# A helical minibinder against a ricin-type beta-trefoil lectin

Target, a ricin-type beta-trefoil lectin protein: MKFTLIPASFLMLALSSLASADEVEITLKHNLDGYLSGYCLDIKGGGPDVDPANGLQSHTCYSYRGDLGTDQIFETDKFADNQLYMPEFDVCATLTGIESGATLSLAACDGSAEQSIQFSETGTLSPTADTSLCLTAGLATDQGRGGTSEHQIKSLTLLACSDDRAIFQQWRTRTQAD

Starting binder, 72 residues: RDFKGPLGYTLEELFQILHGQLRDHVRRVIARRFPGASELKQSIMLSEYFAEASKELYRELREVYDEAARRR

Backbone model:
């Protein structure tokens, strides 16, 4: 007769099945003129009073530093649902239209076509309804706070995807350093 | 590191100042030398040139700051 073991094998399951949601910056692969930090998708405004209705811009990355770092944080487990979800504000990136020249707002996640944005393997961010359009950092560079900050800002609009614009249209994720 | 050099700036503070001045200068040079190039082409030139120039600027400033910190 063999003794029977072992409640230990029945206990191993509980914690190993926890989902791990990664929080990331979404940053341009090319730093452009923002060498030290590059450019991130960023909620316009700052501080605890930031209004998601202001929408998104391209802003030099905070790299998880300071009180404003959450203005640039997205949750990676929503990418499979084609959602660019910002957990701090409980909002999804929302296109103002599915057309060239559209900008990016923020709204409660509602599963609309305007919130359905594919993050491709090549790093493009495109409406699933029209993958010929790419989220594009603007050519002009502004200084933050009307020129009183060393942080740099570029606009963020849909434009036709093109090889000529690749350095303005190819994004990657970056987790917290350190 | 928060070490301030002889001018009273950290490395990051000084680099940000000089980086902005370098960017503005290079943009003006490109516009003067290549006035027929589209705004897109000028921005690509700026981005490609500036990536190299800013790397060199940062590296040189870091060497200066590292030497200053050693001398105390």

The site on the target is mostly loops. One side offers Leu32, Asp33, Tyr35 and Leu36, with Ser149, Glu150 and Gln152 nearby. The other presents a hydrophobic patch of Leu139, Ile167 and Phe168, bordered by the charged Lys154, Asp164 and Arg165. The binder's first helix meets the Asp33 side, while its second spans both.

All structures and binding effects here are computed, not measured. Each design makes a replacement in the parent sequence, meaning the best binder so far, and is compared with it.

## The second helix, from the Leu139 patch outward

Design 1. Is S43R predicted to be affinity-enhancing, affinity-reducing or neutral?

Result: Affinity-reducing, so the parent sequence stays. Binder Ser43 rests against target Leu139. Arginine keeps that contact and adds a hydrogen bond to the Leu139 backbone, but brings its positive charge close to target Lys154. Repulsion probably outweighs both the new bond and the contacts gained elsewhere.

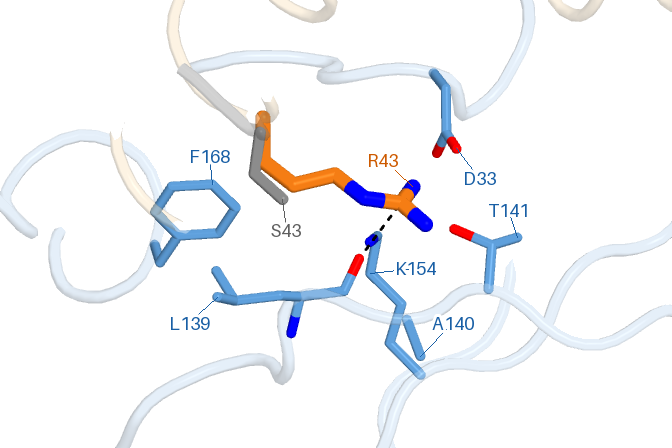
S43R near target Leu139 and Lys154, with the old side chain gray, the new one orange and target residues blue. Only one of the repeated predictions is pictured each time, with dashes for its possible hydrogen bonds; the text counts only contacts that most of the models share.

Design 2. Should E39V be considered a gain-of-binding variant?

Result: No, it is predicted to lose binding and is set aside. Glutamate and valine at this second-helix position both lie against target Leu139, so a more hydrophobic side chain buys no new partner. Farther off, binder His19 gains target Tyr35 while binder Phe15 loses target Leu36. The missing negative charge may matter, although the contacts do not show why.

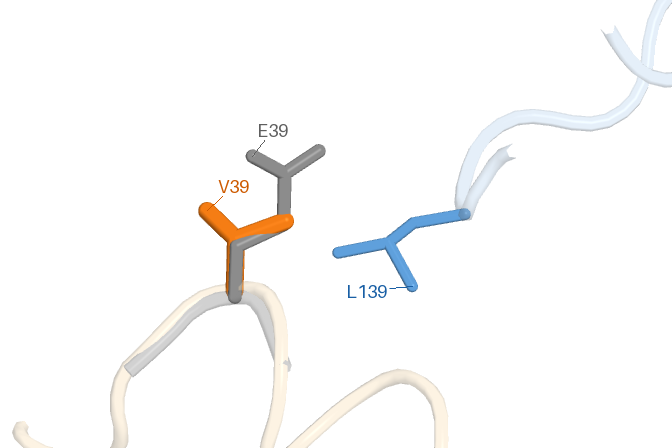
E39V beside target Leu139.

Design 3. Does the L40I variant gain or lose affinity for the target?

Result: It loses a great deal of predicted affinity and is dropped. Binder Leu40 nestles among target Leu139, Asp164, Arg165 and Phe168. With isoleucine, the complex can no longer be modelled reliably. The two side chains are equally large, but isoleucine branches closer to the backbone, which suggests that hydrophobicity alone is not enough here and shape matters too.

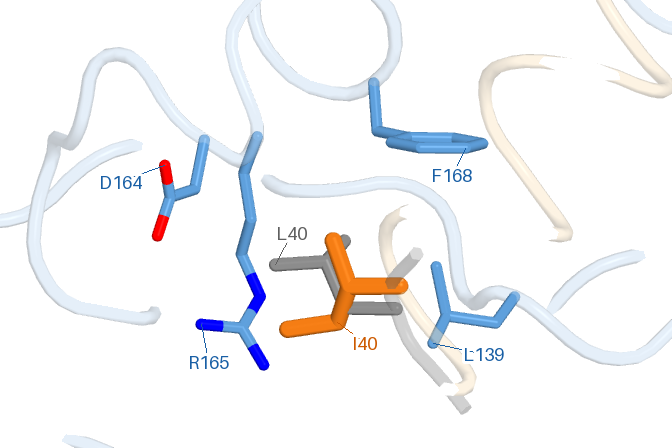
L40I among target Leu139, Asp164, Arg165 and Phe168.

Design 4. Does E63R favour binding or disfavour it?

Result: The prediction favours it, and E63R enters the parent sequence. Position 63 lies far along the binder's second helix, where neither side chain touches the target consistently. Binder His19 gains a contact with target Tyr35, but that also happens with S43R and E39V, so the contacts do not explain the improvement. Reversing the charge may act indirectly, on the helix or on overall electrostatics.

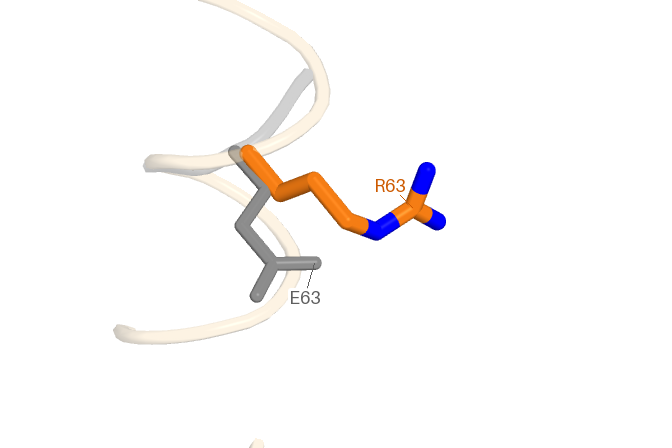
E63R, with no target residue close enough to draw.

Design 5. Could E48L give the binder a tighter hold on the target?

Result: No, the predicted hold is much looser, and Glu48 stays. This second-helix glutamate only grazes target His30, yet leucine leaves the binder without a dependable placement. So faint a contact cannot account for the loss. A charged, water-friendly side chain may be needed at this edge of the interface.

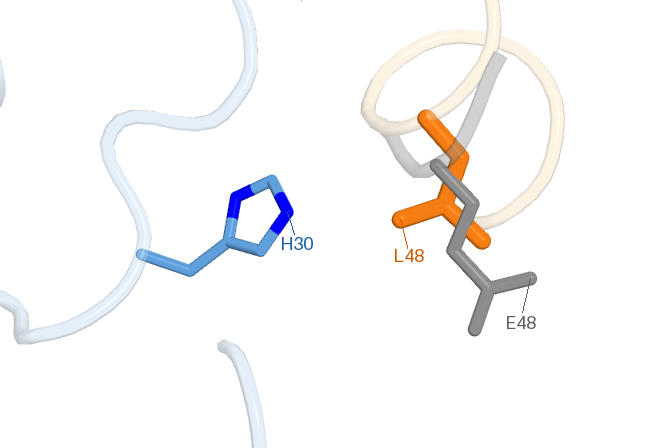
E48L near target His30.

Design 6. How should F50Y be classified: affinity-enhancing, affinity-reducing or neutral?

Result: Affinity-reducing in the prediction, so it is not kept. Binder Phe50 leans on target Asp33, and tyrosine, with its added hydroxyl, also reaches target Tyr35. Tyr35 then changes partners, gaining Ser54 and Lys55 on the binder's second helix and losing Gln16 and His19 on the first. The longer, rigid side chain may disturb how the two helices share this loop.

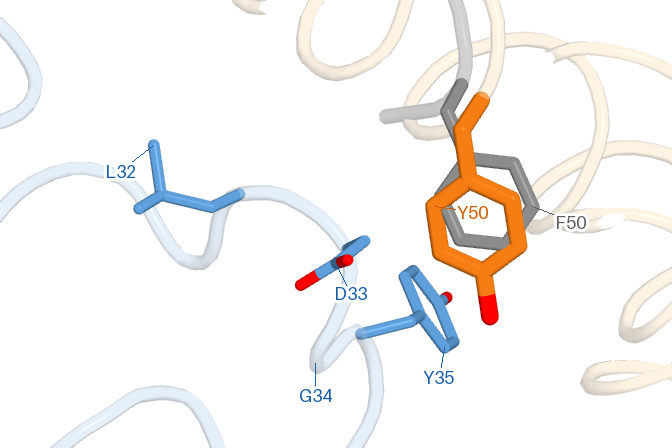
F50Y beside target Asp33 and Tyr35.

Design 7. Would E39Q count as a gain-of-binding variant?

Result: No, predicted binding falls sharply, and Glu39 remains. Glutamine has nearly the shape of glutamate, yet it only brushes target Leu139, and a new contact between binder Ile44 and target Ile167 does not compensate. Valine and glutamine both remove the negative charge, which points to a role for it even though Glu39 shows no salt bridge to the target.

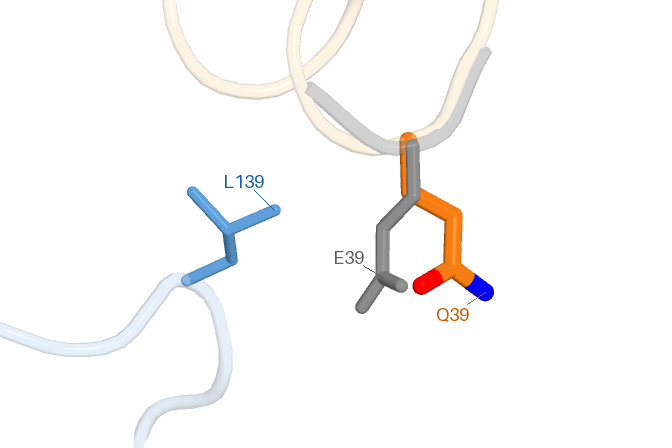
E39Q next to target Leu139.

Design 8. Is affinity gained or lost with I44V?

Result: Predicted affinity is lost, and the parent sequence stands. Binder Ile44 touches target Phe168, whereas valine, one carbon smaller, touches both Phe168 and Ile167. Meanwhile the salt bridge from binder Arg27 to target Asp33 disappears. More neighbours need not mean a better fit, and isoleucine may simply fill this space better.

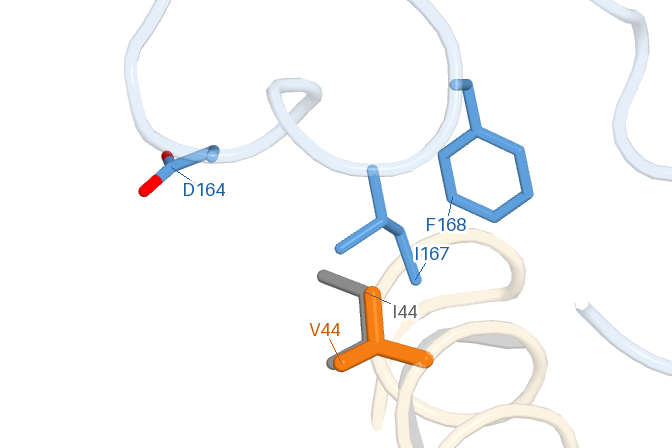
I44V against target Ile167 and Phe168.

Design 9. Is binding favoured or disfavoured by L40E?

Result: It is strongly disfavoured in the prediction, and Leu40 is retained. In the parent sequence, this leucine contacts target Leu139, Arg165 and Phe168. Glutamate might in principle pair with Arg165, but no trustworthy arrangement of the complex emerges. Burying a charge against hydrophobic residues is costly, and together with L40I this suggests a need for both leucine's shape and its nonpolar character.

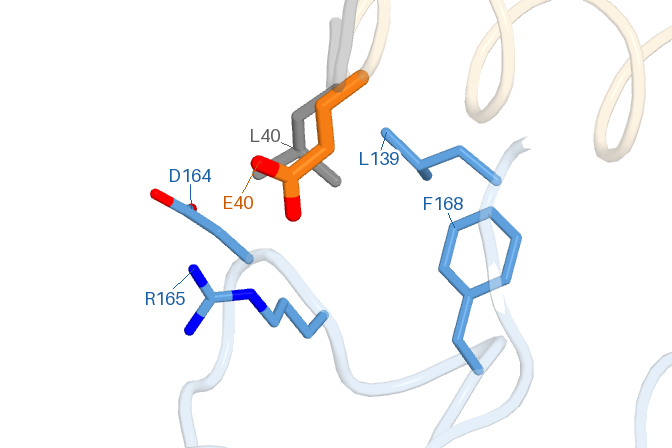
L40E among target Leu139, Asp164, Arg165 and Phe168.

## Around the Asp33 and Tyr35 loop

Design 10. Might F15L tighten the binder's hold?

Result: No, the modelled hold is looser, so Phe15 stays. On the binder's first helix, its ring lies against target Tyr35 and Leu36. Leucine keeps no consistent contact with the target. It is still hydrophobic, but apparently lacks the reach and broad face needed to cover both residues.

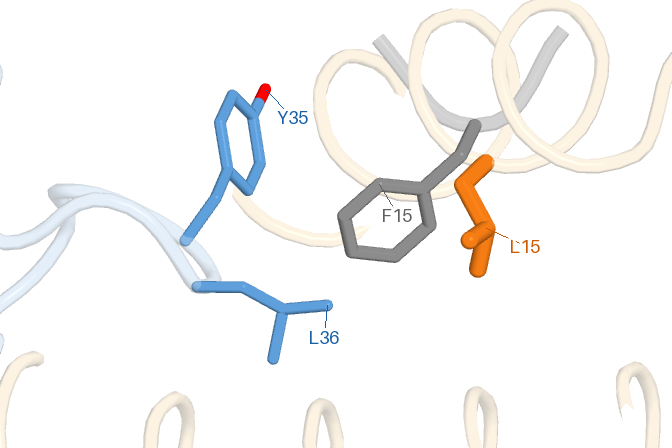
F15L facing target Tyr35 and Leu36.

Design 11. Does H19Y enhance affinity, reduce it or leave it neutral?

Result: It greatly reduces predicted affinity and is discarded. In the parent sequence, binder His19 hydrogen-bonds to the backbone of target Gly34 and rests against target Tyr35. Tyrosine loses both interactions and only skims target Leu36 and Gln152. Histidine's compact ring carries its hydrogen-bonding atoms close in, a geometry that the longer tyrosine probably cannot reproduce.

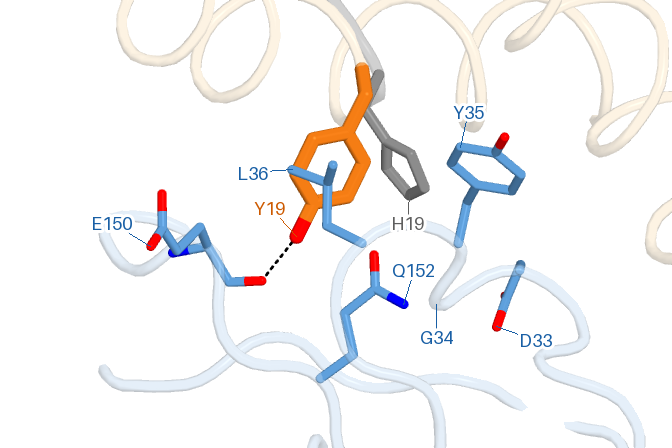
H19Y near target Gly34, Tyr35, Leu36 and Gln152.

Design 12. Should F50M be regarded as a gain-of-binding variant?

Result: Yes, it is predicted to gain binding, and it joins E63R in the parent sequence. Methionine touches target Asp33 just as phenylalanine does, and the salt bridge from binder Arg27 to Asp33 is lost, so the contacts alone do not explain the gain. Set beside F50Y, the outcome suggests that a slim, flexible side chain fits against this loop better than an aromatic ring.

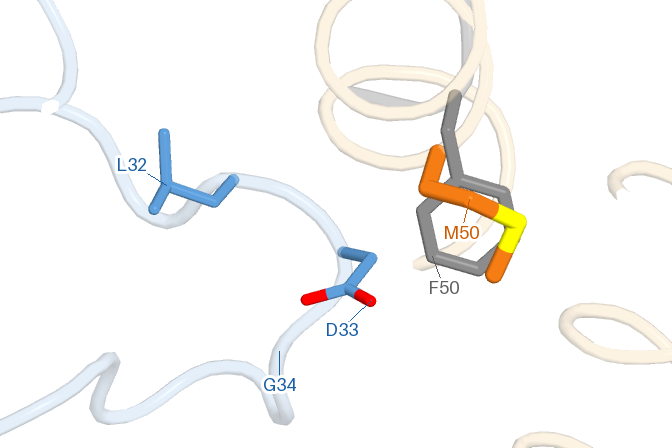
F50M beside target Leu32, Asp33 and Gly34.

## The binder's periphery

Design 13. Does the binder gain or lose affinity through F34N?

Result: Neither; predicted affinity is about unchanged, and the replacement is not carried forward. Position 34 sits in the loop between the binder's helices, where neither phenylalanine nor asparagine has a lasting target contact. That probably explains why so large a chemical change matters so little.

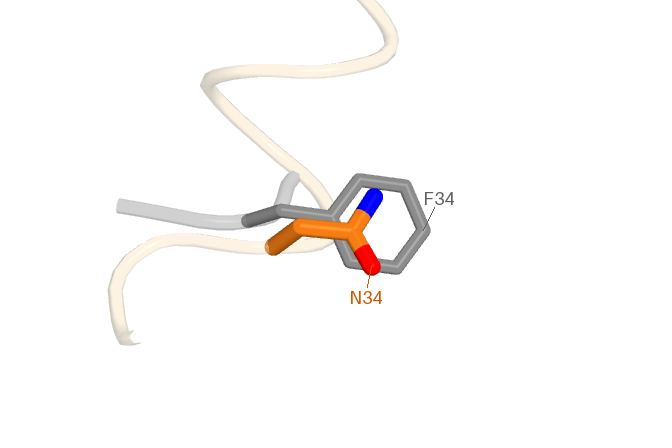
F34N, with no target residue near enough to be shown.

Design 14. Does I17Y favour or disfavour binding?

Result: Neither, the prediction suggests, so the parent sequence keeps Ile17. Although it belongs to the first helix, this residue makes no regular contact with the target, and neither does tyrosine. The extra ring and hydroxyl seem to be tolerated without finding a partner.

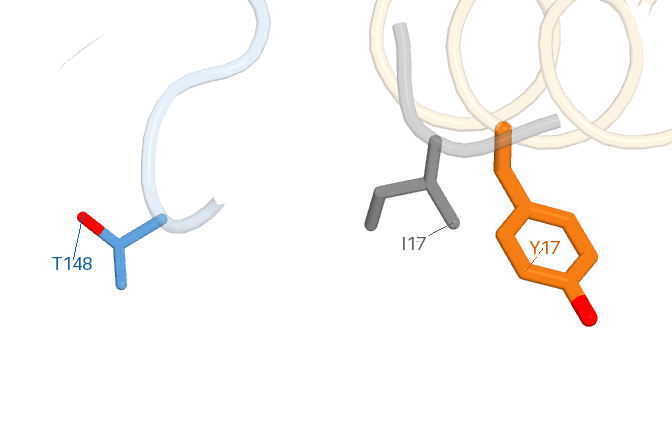
I17Y with target Thr148 nearby.

## Across the site, from Phe168 to Tyr35

Design 15. Could S47H make the binder's grip tighter?

Result: Yes, the predicted grip is tighter, and S47H joins E63R and F50M in the parent sequence. Ser47, on the binder's second helix, touches only target Leu32. Histidine keeps that contact, extends to target Asp33, Lys154 and Phe168, and hydrogen-bonds to Lys154. It appears to fill space between the two sides of the site, and a neutral histidine can accept a hydrogen bond from lysine without charge repulsion.

Other contacts shift too. Binder His19 moves from target Gly34 to Asp33, binder Arg23 hydrogen-bonds to target Gln152, and binder Ile44 gains target Ile167, while binder Leu40 loses target Leu139.

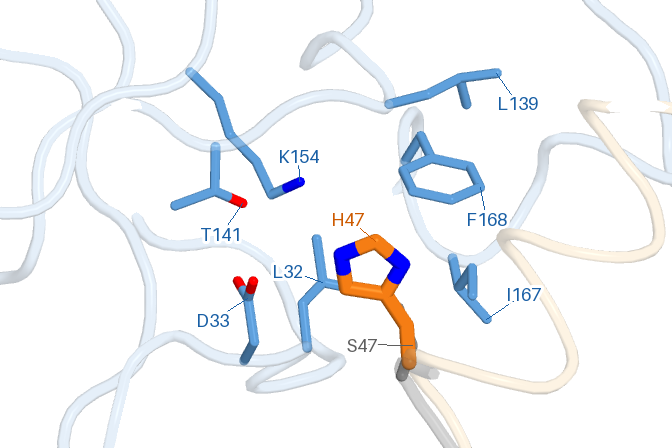
S47H among target Leu32, Asp33, Lys154 and Phe168.

Design 16. Is I44F best classed as affinity-enhancing, affinity-reducing or neutral?

Result: Affinity-reducing, as computed, so it is left out. Binder Ile44 now lies against target Ile167, and phenylalanine reaches no additional partner, although binder Leu40 regains target Leu139. The contacts give no clear cause. Since both the smaller valine and the larger phenylalanine fare worse, isoleucine's size probably suits this spot.

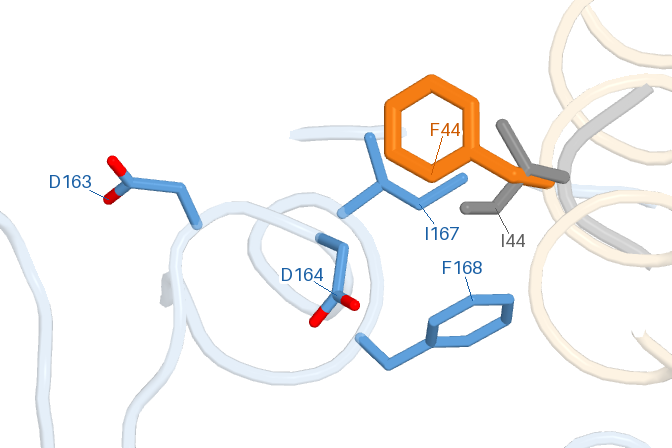
I44F near target Ile167 and Phe168.

Design 17. Does Q16D qualify as a gain-of-binding variant?

Result: No, it is predicted to lose binding, and Gln16 stays. This first-helix glutamine touches target Tyr35 and Ser149. The shorter aspartate meets target Thr148 and hydrogen-bonds to Ser149, but gives up Tyr35. Binder His19 also loses Tyr35, while binder Tyr58 gains it. The new bond probably cannot repay the first helix's reduced contact with that ring, and a negative charge near target Glu150 may add to the cost.

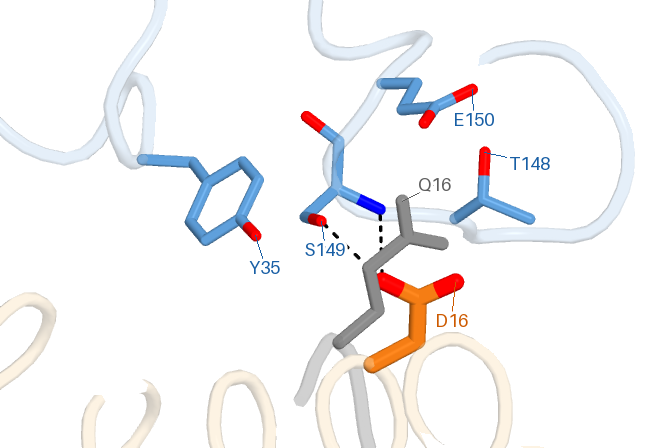
Q16D among target Tyr35, Thr148, Ser149 and Glu150.

Design 18. With Met50 and His47 now in the binder, does F15L gain or lose affinity?

Result: It loses predicted affinity, and the parent sequence is unchanged. Binder Phe15 still covers target Tyr35 and Leu36. This time leucine keeps Tyr35 but misses Leu36. The same outcome in two backgrounds supports the inference that the larger ring is needed to span both.

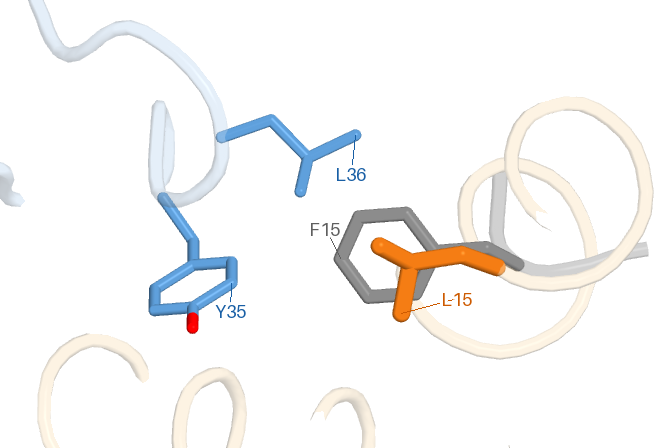
F15L beside target Tyr35 and Leu36.

## The whole interface

The best design carries S47H+F50M+E63R. It is predicted to bind far better than the starting binder, and its interface is modelled with confidence.

Its sequence is: RDFKGPLGYTLEELFQILHGQLRDHVRRVIARRFPGASELKQSIMLHEYMAEASKELYRELRRVYDEAARRR

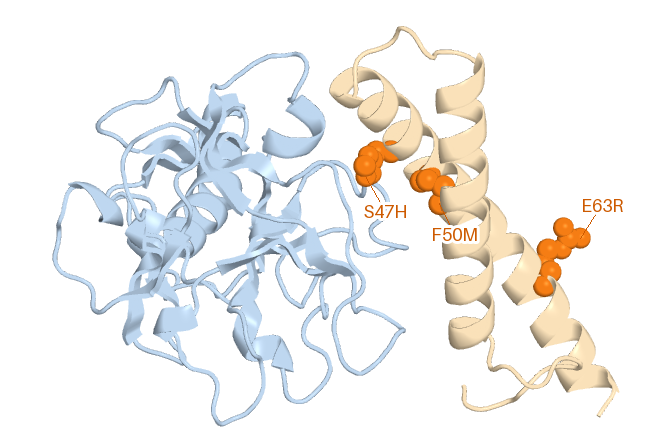
The whole final complex, with the target pale blue, the binder pale orange and the side chains that differ from the start as orange spheres.

## What this target wants from a binder

On the first helix, the predictions favour an aromatic Phe15 spanning target Tyr35 and Leu36, and a neutral Gln16 long enough to reach target Tyr35 and Ser149. A compact His19 hydrogen-bonds to the target's Asp33 backbone. Arg23, never replaced, supplies a salt bridge to target Asp33 and a hydrogen bond to target Gln152.

On the second helix, they favour closely fitted hydrophobic side chains, Leu40 against target Arg165 and Phe168 and Ile44 against target Ile167, with an acidic Glu39 and a small Ser43 beside target Leu139. A polar His47 ring links target Leu32, Asp33, Lys154 and Phe168, and a flexible Met50 lies against Asp33. Binder Ala51 adds a backbone hydrogen bond with target Leu32, and binder Tyr58 meets target Leu36. Glu48 and Arg63 are also preferred, for reasons the contacts leave open, while binder positions 17 and 34 tolerate the replacements tried.

The predictions argue against arginine at binder position 43, close to target Lys154, and against removing the negative charge at 39 or 48. They also disfavour isoleucine or glutamate at 40, a smaller or bulkier residue at 44, tyrosine at 19 or 50, and shorter side chains at 15 or 16 that weaken the first helix's contact with target Tyr35 and Leu36.